The target is the ribosome maturation factor RimM from a Rhodospirillaceae bacterium, a protein that helps assemble the small ribosomal subunit. The site spans several strands and adjoining loops, with exposed aromatic and aliphatic side chains among acidic ones.

Target sequence: MPESEKASLAPEGESRVCVGVVVGAHGLRGSVRIRSFTDDPADVGAYGLLEDETGQWHFTARVTGFGKGEIVLADLTGIANRSDAESLRGTRLFVPRAALPEPAEDTFYWADLIGLPVFLPDGTLAGSVMAVHDFGAGPLLDVTTGEQQSVMVPFTHAAVPKVDLAGRRVVVVREMFDSGDEERAP

Starting design, a 63-residue minibinder: QRGLLVTFRNENSVKKILEKLIKNGNYELARRLVKNYRKGKPFFGATEEDEKFIEKMAKKYGL

Predicted complex (target, then binder):
Amino acid sequence: MPESEKASLAPEGESRVCVGVVVGAHGLRGSVRIRSFTDDPADVGAYGLLEDETGQWHFTARVTGFGKGEIVLADLTGIANRSDAESLRGTRLFVPRAALPEPAEDTFYWADLIGLPVFLPDGTLAGSVMAVHDFGAGPLLDVTTGEQQSVMVPFTHAAVPKVDLAGRRVVVVREMFDSGDEERAP
Amino acid sequence: QRGLLVTFRNENSVKKILEKLIKNGNYELARRLVKNYRKGKPFFGATEEDEKFIEKMAKKYGL
Repeated sequence: MPESEKASLAPEGESRVCVGVVVGAHGLRGSVRIRSFTDDPADVGAYGLLEDETGQWHFTARVTGFGKGEIVLADLTGIANRSDAESLRGTRLFVPRAALPEPAEDTFYWADLIGLPVFLPDGTLAGSVMAVHDFGAGPLLDVTTGEQQSVMVPFTHAAVPKVDLAGRRVVVVREMFDSGDEERAP
Repeated sequence: QRGLLVTFRNENSVKKILEKLIKNGNYELARRLVKNYRKGKPFFGATEEDEKFIEKMAKKYGL
């Protein structure tokens, strides 16, 4: 019976999601500026215990204010002076996936999509989701199809008619995998 | 990369995505986007103006 024997650079077990990154100190008493990746930037403080990428440092964040854009001001437990706060610059903050709430309709966590098998509508396995790219102009799924082969699929209902997280299945229309032959007219 | 959540869109703007990739210096991903776009044009919602822009940028940046 195969087990997960490979020494992987990625952790096994409970997946974690990066919800923000410390971008610097704020003030003299250990507050930090955090670039939040959450829809409501203040939610970085709503998930309970945060940890750094290695899992060695743990924090609770209390949001105390807002900067420009997605920047929030926060107190982190255990960080009481500017020197310690500044040493955290660049630290990514993670929570367990289970700490995250159910997303809105038609909305998915990246962590839930990456790694899912991708099928054609007829059930044929076409690849798997390798990455999500979102630059504010429309998200793309990066779907690996084999050895050093991938396709960027627009995250639209037309290209991706179904996402089934419970069944671990993403359906992508066959046209995204064809060699650019005939396009299908609407 | 820098996201937590992704939401379905009615359509994607391949022109705007390409503009942002170039602005950020992410030419490897820009090259992949152009290649992918040429295979799947109907699903990116591109207009004739968008197509001219994409081809112009592909020539200009060697994409």

Every structure and binding outcome here comes from computation, not experiment. A short binder strand pairs with the target around F108, the following loop runs past target P139 and P154, and two helices lie over target F135 and M152. Each mutant is made from, and compared with, the best design so far, called the incumbent.

## Mutant 1: L29D

L29D is flagged as probably indistinguishable from the incumbent. In the binder's second helix, leucine rests against target H133 and F135, whereas aspartate contacts M152 instead. Binder F44 also reaches target M176. The tolerance of a short, charged side chain suggests that the leucine contacts contribute little. L29 is retained.

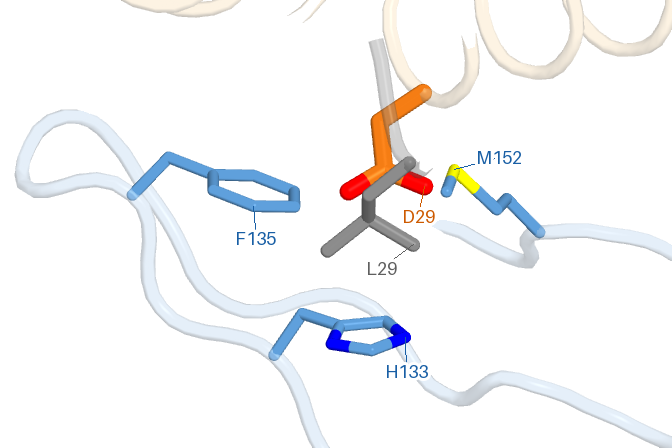
L29D near target H133, F135 and M152, with the old side chain gray, the new one orange and target residues blue. Throughout, dashed lines are the polar contacts of just the one model drawn; the description keeps to bonds found in a majority of the models.

## Mutant 2: N12D

The N12D variant shows reduced predicted binding. In the loop after the binder's strand, asparagine contacts target G138 and P154 and hydrogen-bonds to the P139 backbone. Aspartate holds no steady contact, although binder R9 gains one with target G138. A carboxylate lacks the amide's hydrogen-bond donor and is probably costly to bury in this largely nonpolar patch. The mutation is dropped.

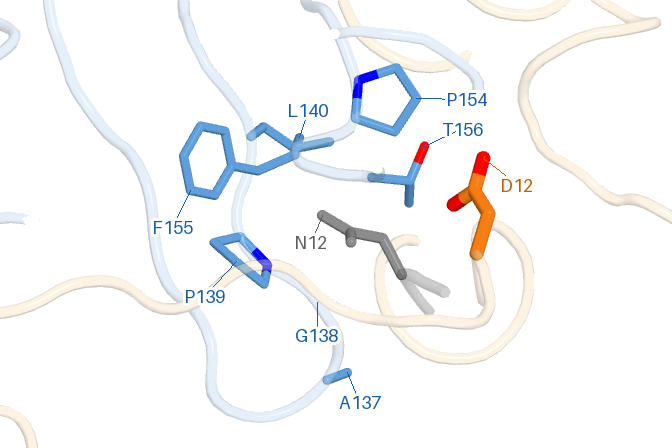
N12D beside target G138, P139, L140 and P154.

## Mutant 3: N12V

Incorporating N12V is predicted to boost affinity. Valine gives up the hydrogen bond but fits against target G138, P139, L140 and P154, and binder F44 gains contact with target M176. Together with the aspartate result, this suggests that nonpolar packing is worth more here than a polar interaction. The mutant becomes the incumbent.

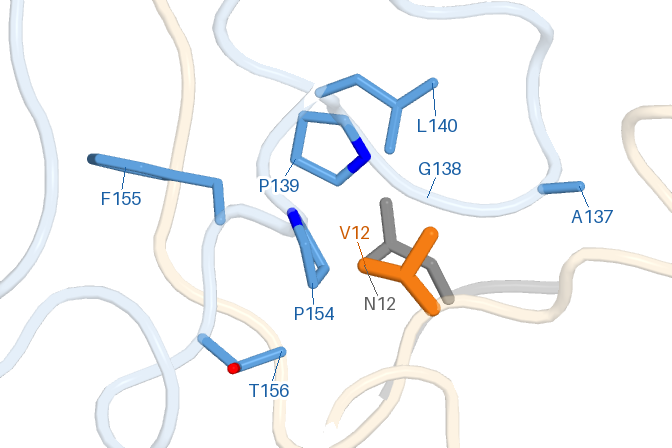
N12V among target G138, P139, L140 and P154.

## Mutant 4: L29F

Relative to the incumbent, L29F leaves the modelled association essentially unaltered. Phenylalanine meets target H133, F135 and M152, as leucine does in this background, so the ring finds no new partner. Binder G3 gains a backbone hydrogen bond to target F37, while binder V12, S13 and I17 lose interactions along the target's F135–P139 loop. Leucine stays.

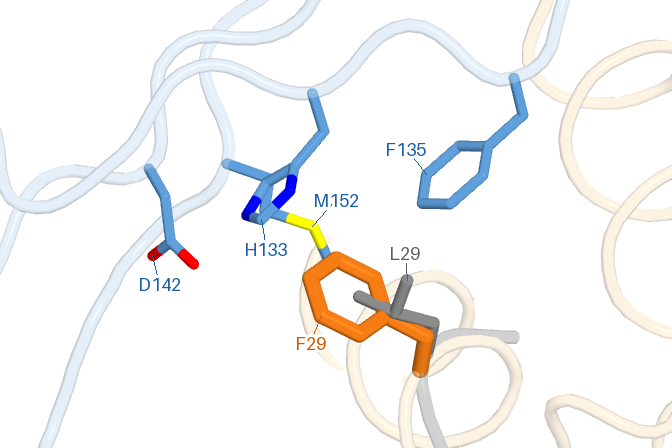
L29F with target H133, F135 and M152.

## Mutant 5: L33Q

L33Q is flagged as probably looser than the incumbent. Both side chains contact target M152 from the second helix, but binder L29 loses target F135 in the mutant. A polar amide is plausibly a poorer partner for methionine, and it may also disturb the seating of the helix. L33 is kept.

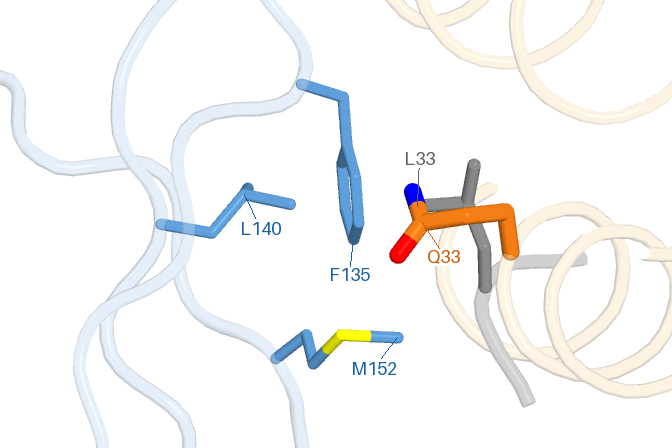
L33Q near target F135, L140 and M152.

## Mutant 6: K16R

The K16R variant shows about the same computed binding. Lysine, in the binder's first helix, lies against target A137, which arginine only grazes. The charge is conserved and alanine offers no side-chain partner for it, which may explain the indifference. The incumbent stands.

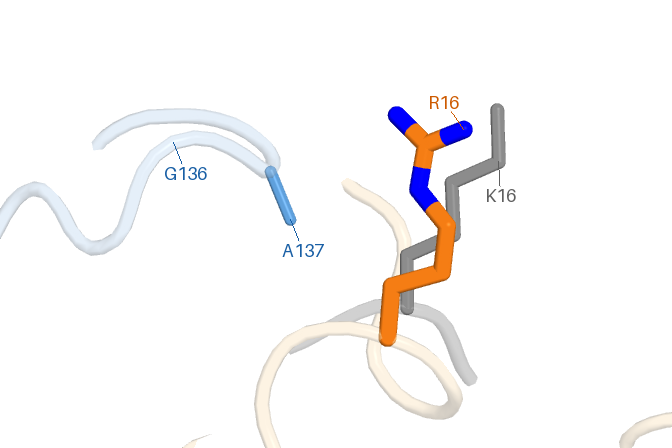
K16R beside target G136 and A137.

## Mutant 7: F8K

Incorporating F8K is not expected to alter affinity appreciably. Just past the binder's strand, phenylalanine sits among target F108, F155, T156, H157, V160 and V163, and its backbone hydrogen-bonds to target D106. Lysine loses that bond and merely brushes target D106, T107, P139 and F155. The backbone pairing with target W110 shifts from binder L4 to L5. The contacts do not explain why vacating a hydrophobic pocket costs so little. F8 remains.

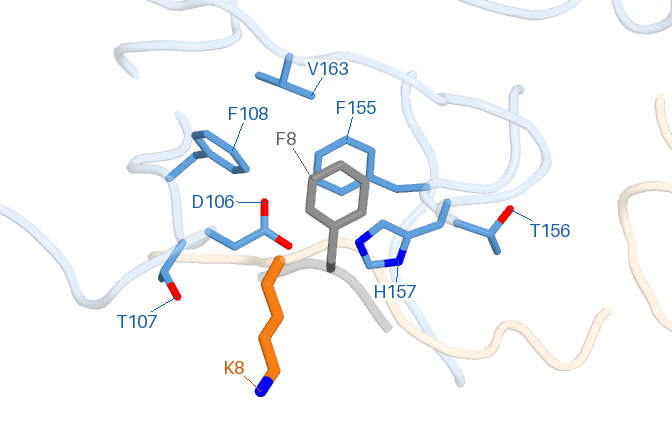
F8K at the pocket around target F108, F155, H157 and V163.

## Mutant 8: F8G

Relative to the incumbent, F8G makes no clear difference to the predicted association. Glycine also leaves the pocket and loses the bond to target D106. The N-terminal segment rearranges: binder L4 loses target Y109 and its bond to W110, while binder G3 forms backbone hydrogen bonds with target W110 and A111. These may compensate, but the ring appears less important than its contacts imply. The mutation is not adopted.

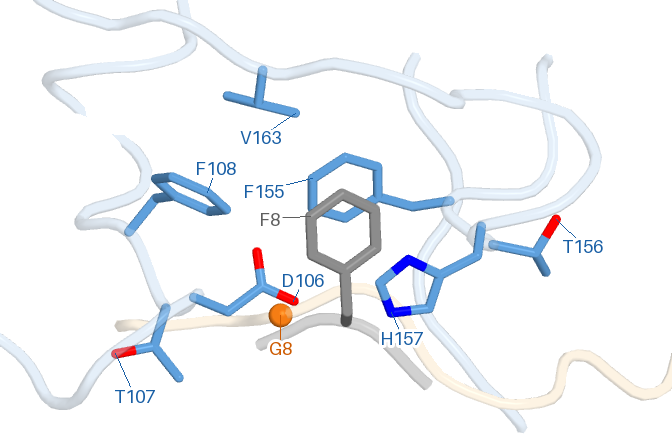
F8G with target D106, F108, F155 and V163.

## Mutant 9: K39I

K39I is flagged as probably tighter than the incumbent. Lysine, in the second helix, makes only glancing contact with target E175, S179 and G180, whereas isoleucine settles against D178. A compact, less flexible side chain may sit better here than a lysine that forms no salt bridge, though nonpolar contact with an aspartate is an incomplete explanation. The incumbent now carries N12V and K39I.

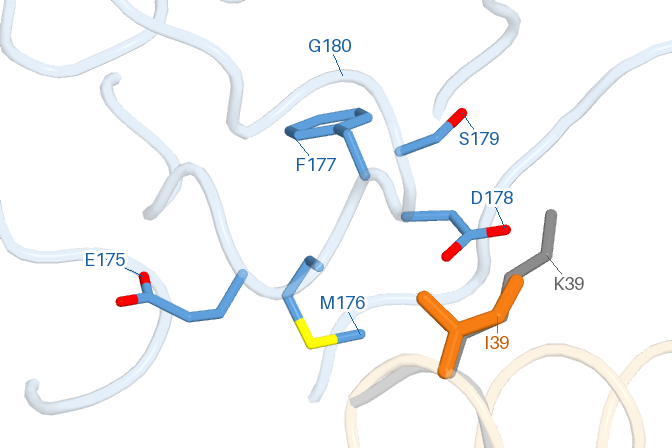
K39I near target E175, D178, S179 and G180.

## Mutant 10: L21I

The L21I variant shows essentially unchanged predicted binding. Both isomers contact target F135 from the first helix, consistent with an aromatic surface that accepts either shape. Binder V12 loses contact with target P139 and L140, without an evident penalty. L21 is retained.

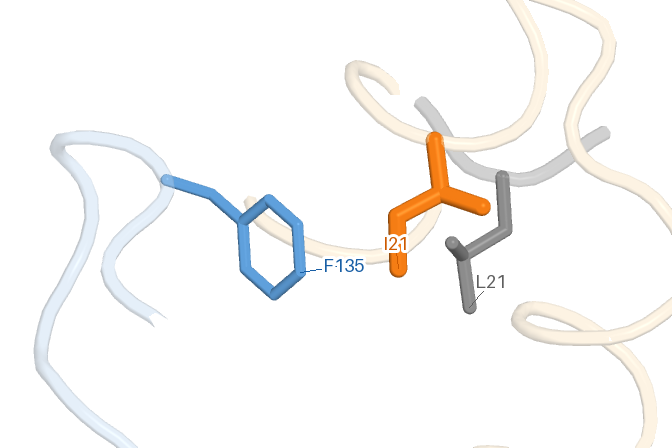
L21I against target F135.

## Mutant 11: N36S

Incorporating N36S is predicted to leave affinity about where it is. Asparagine, in the second helix, contacts target V151 and M152 and hydrogen-bonds to the M152 backbone. Serine loses V151 but keeps the M152 interactions, and binder I39 gains target M176. The smaller polar residue apparently suffices, but it is not carried forward.

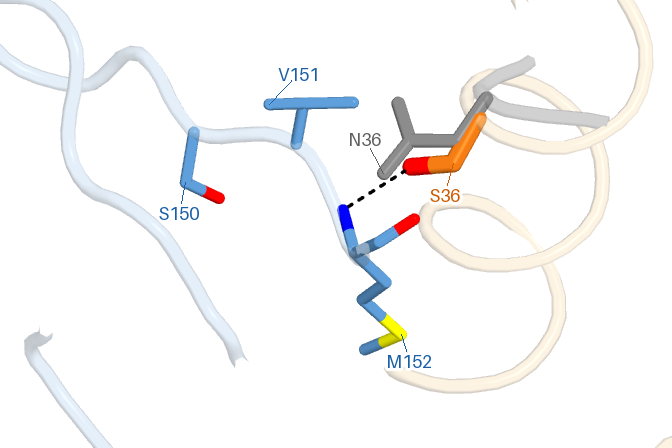
N36S beside target V151 and M152.

## Mutant 12: L5V

Relative to the incumbent, L5V neither strengthens nor weakens the modelled association appreciably. This binder strand position keeps target T107 and Y109 and its backbone hydrogen bond to W110, while exchanging D39 for F108. Binder L4 also reaches target L100. Valine suits strands and probably preserves the pairing equally well. Leucine stays.

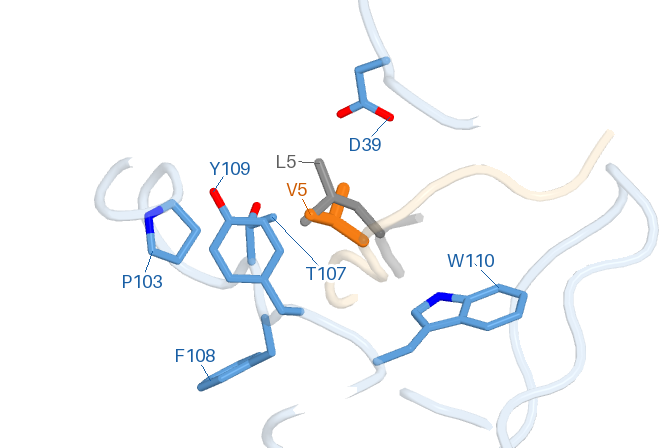
L5V with target D39, T107, F108, Y109 and W110.

## Mutant 13: R9E

R9E is flagged as probably binding much like the incumbent. At this binder loop position, both residues contact target P139 and share a backbone-to-backbone hydrogen bond with target F155. Neither interaction requires a particular charge, which likely explains why reversal is tolerated. R9 is kept.

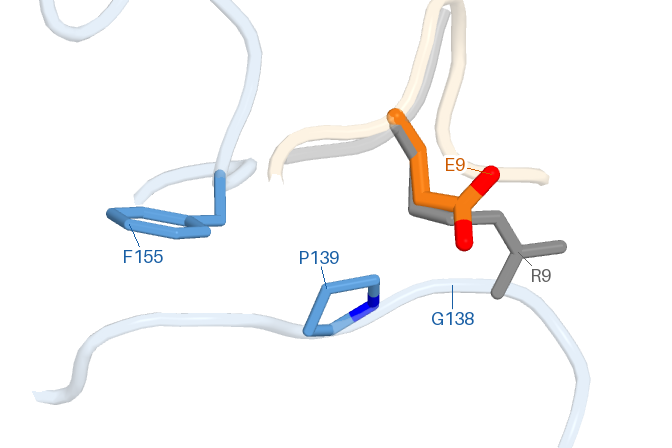
R9E near target P139 and F155.

## Mutant 14: L29Y

The L29Y variant shows no clear change in computed binding. Tyrosine keeps leucine's contacts with target F135 and M152 and adds H133. Binder Q1 and K20 gain target W110 and G136, respectively, while binder V12 loses target P139 and L140 and binder S13 loses its bond to target A137. As with phenylalanine, extra bulk brings no apparent benefit, and the incumbent stands.

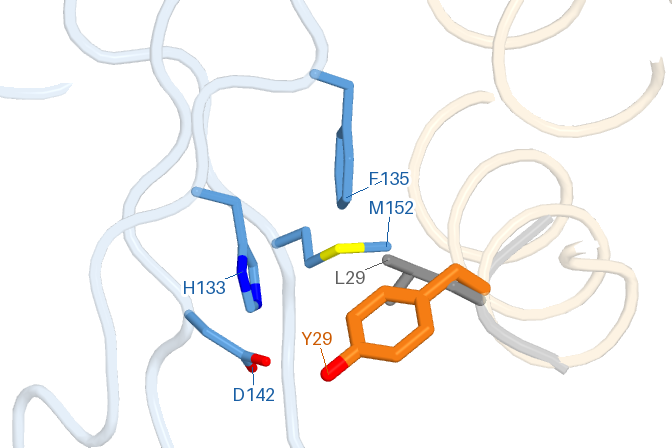
L29Y among target H133, F135 and M152.

## Mutant 15: R32Q

Incorporating R32Q is expected to have little effect on affinity. From the second helix, arginine forms a salt bridge with target D142 and a hydrogen bond to S150. Glutamine loses the bridge but bonds to the target's S150 backbone and contacts M152, while binder Q1 gains target W110. Either the new contacts offset the loss or the ion pair contributes little. Arginine remains.

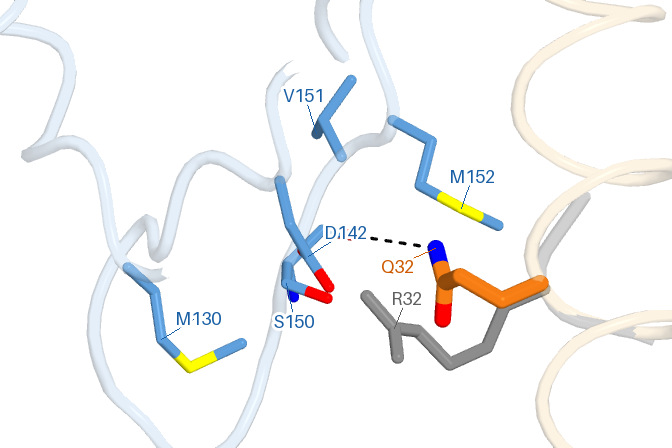
R32Q with target D142, S150 and M152.

## Mutant 16: R9M

Relative to the incumbent, R9M leaves the predicted association much the same. Methionine preserves the contact with target P139 and the backbone bond to F155. Binder Q1 gains target W110, and binder L4 loses target V17. Basic, acidic and nonpolar residues perform alike here, suggesting that the main chain does most of the work. The mutation is not kept.

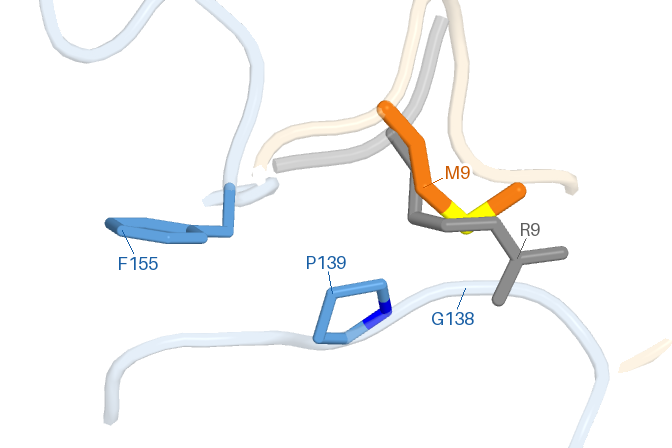
R9M beside target P139 and F155.

## Mutant 17: K20L

K20L is flagged as probably on a par with the incumbent. Lysine, in the first helix, lies against target F135 and hydrogen-bonds to its backbone. Leucine keeps only the nonpolar contact, which may make up for a bond that competes with water. K20 is retained.

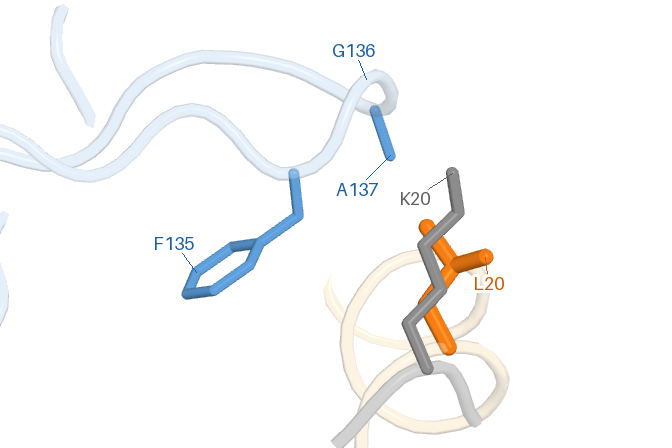
K20L near target F135, G136 and A137.

## Mutant 18: N36D

The N36D variant shows roughly unchanged predicted binding. Aspartate retains the contact with target V151 and the hydrogen bond to the M152 backbone, but no longer packs against M152. All the residues tried here keep that bond, so it may matter more than size or charge. Asparagine stays.

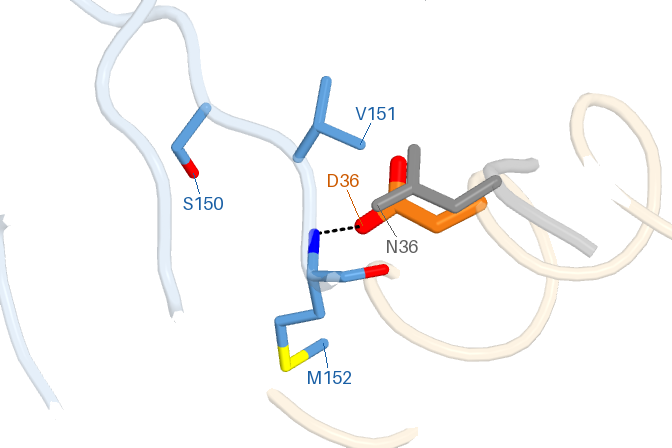
N36D with target V151 and M152.

## Final design

The best design combines N12V and K39I. It is predicted to bind far better than the starting design, and its interface is modelled with confidence.

Final sequence: QRGLLVTFRNEVSVKKILEKLIKNGNYELARRLVKNYRIGKPFFGATEEDEKFIEKMAKKYGL

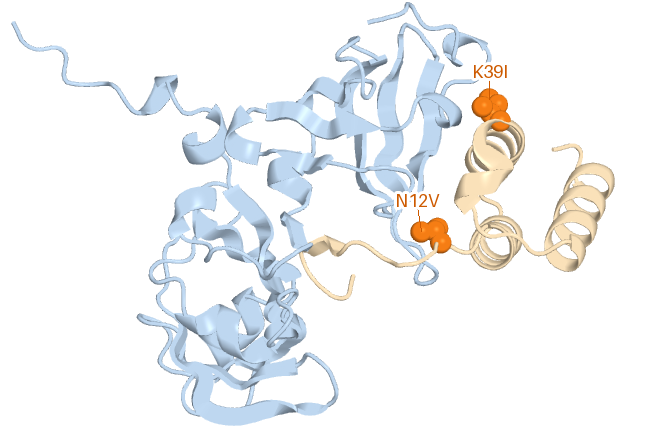
The final complex, with the target pale blue, the binder pale orange and the side chains that differ from the start as orange spheres.

## What the predictions favor

The modelled interface rests on backbone hydrogen bonds from binder residues 4–9 to target W110, F108, D106 and F155, and on nonpolar cover for target F135, P139, L140, M152 and P154. Binder V6, I17, F43 and F44 supply some of the packing, but their importance is untested.

Side-chain identity matters most clearly at binder positions 12, 33 and 39. The predictions favor a small hydrophobe, valine, at 12, against target G138–L140 and P154. They favor leucine at 33, against target M152, and isoleucine over lysine at 39, beside target D178. They argue against aspartate at 12 and glutamine at 33, both of which put polar groups against nonpolar surface.

Elsewhere the binder has latitude. Positions 5 and 21 accept either branched aliphatic residue tried, and 36 accepts small polar residues that bond to the target's M152 backbone. Positions 8, 9, 16, 20, 29 and 32 tolerate every substitution tried without a clear predicted gain. Even a filled pocket or a salt bridge can be lost at little computed cost, so contacts alone are a poor guide to what this target favors.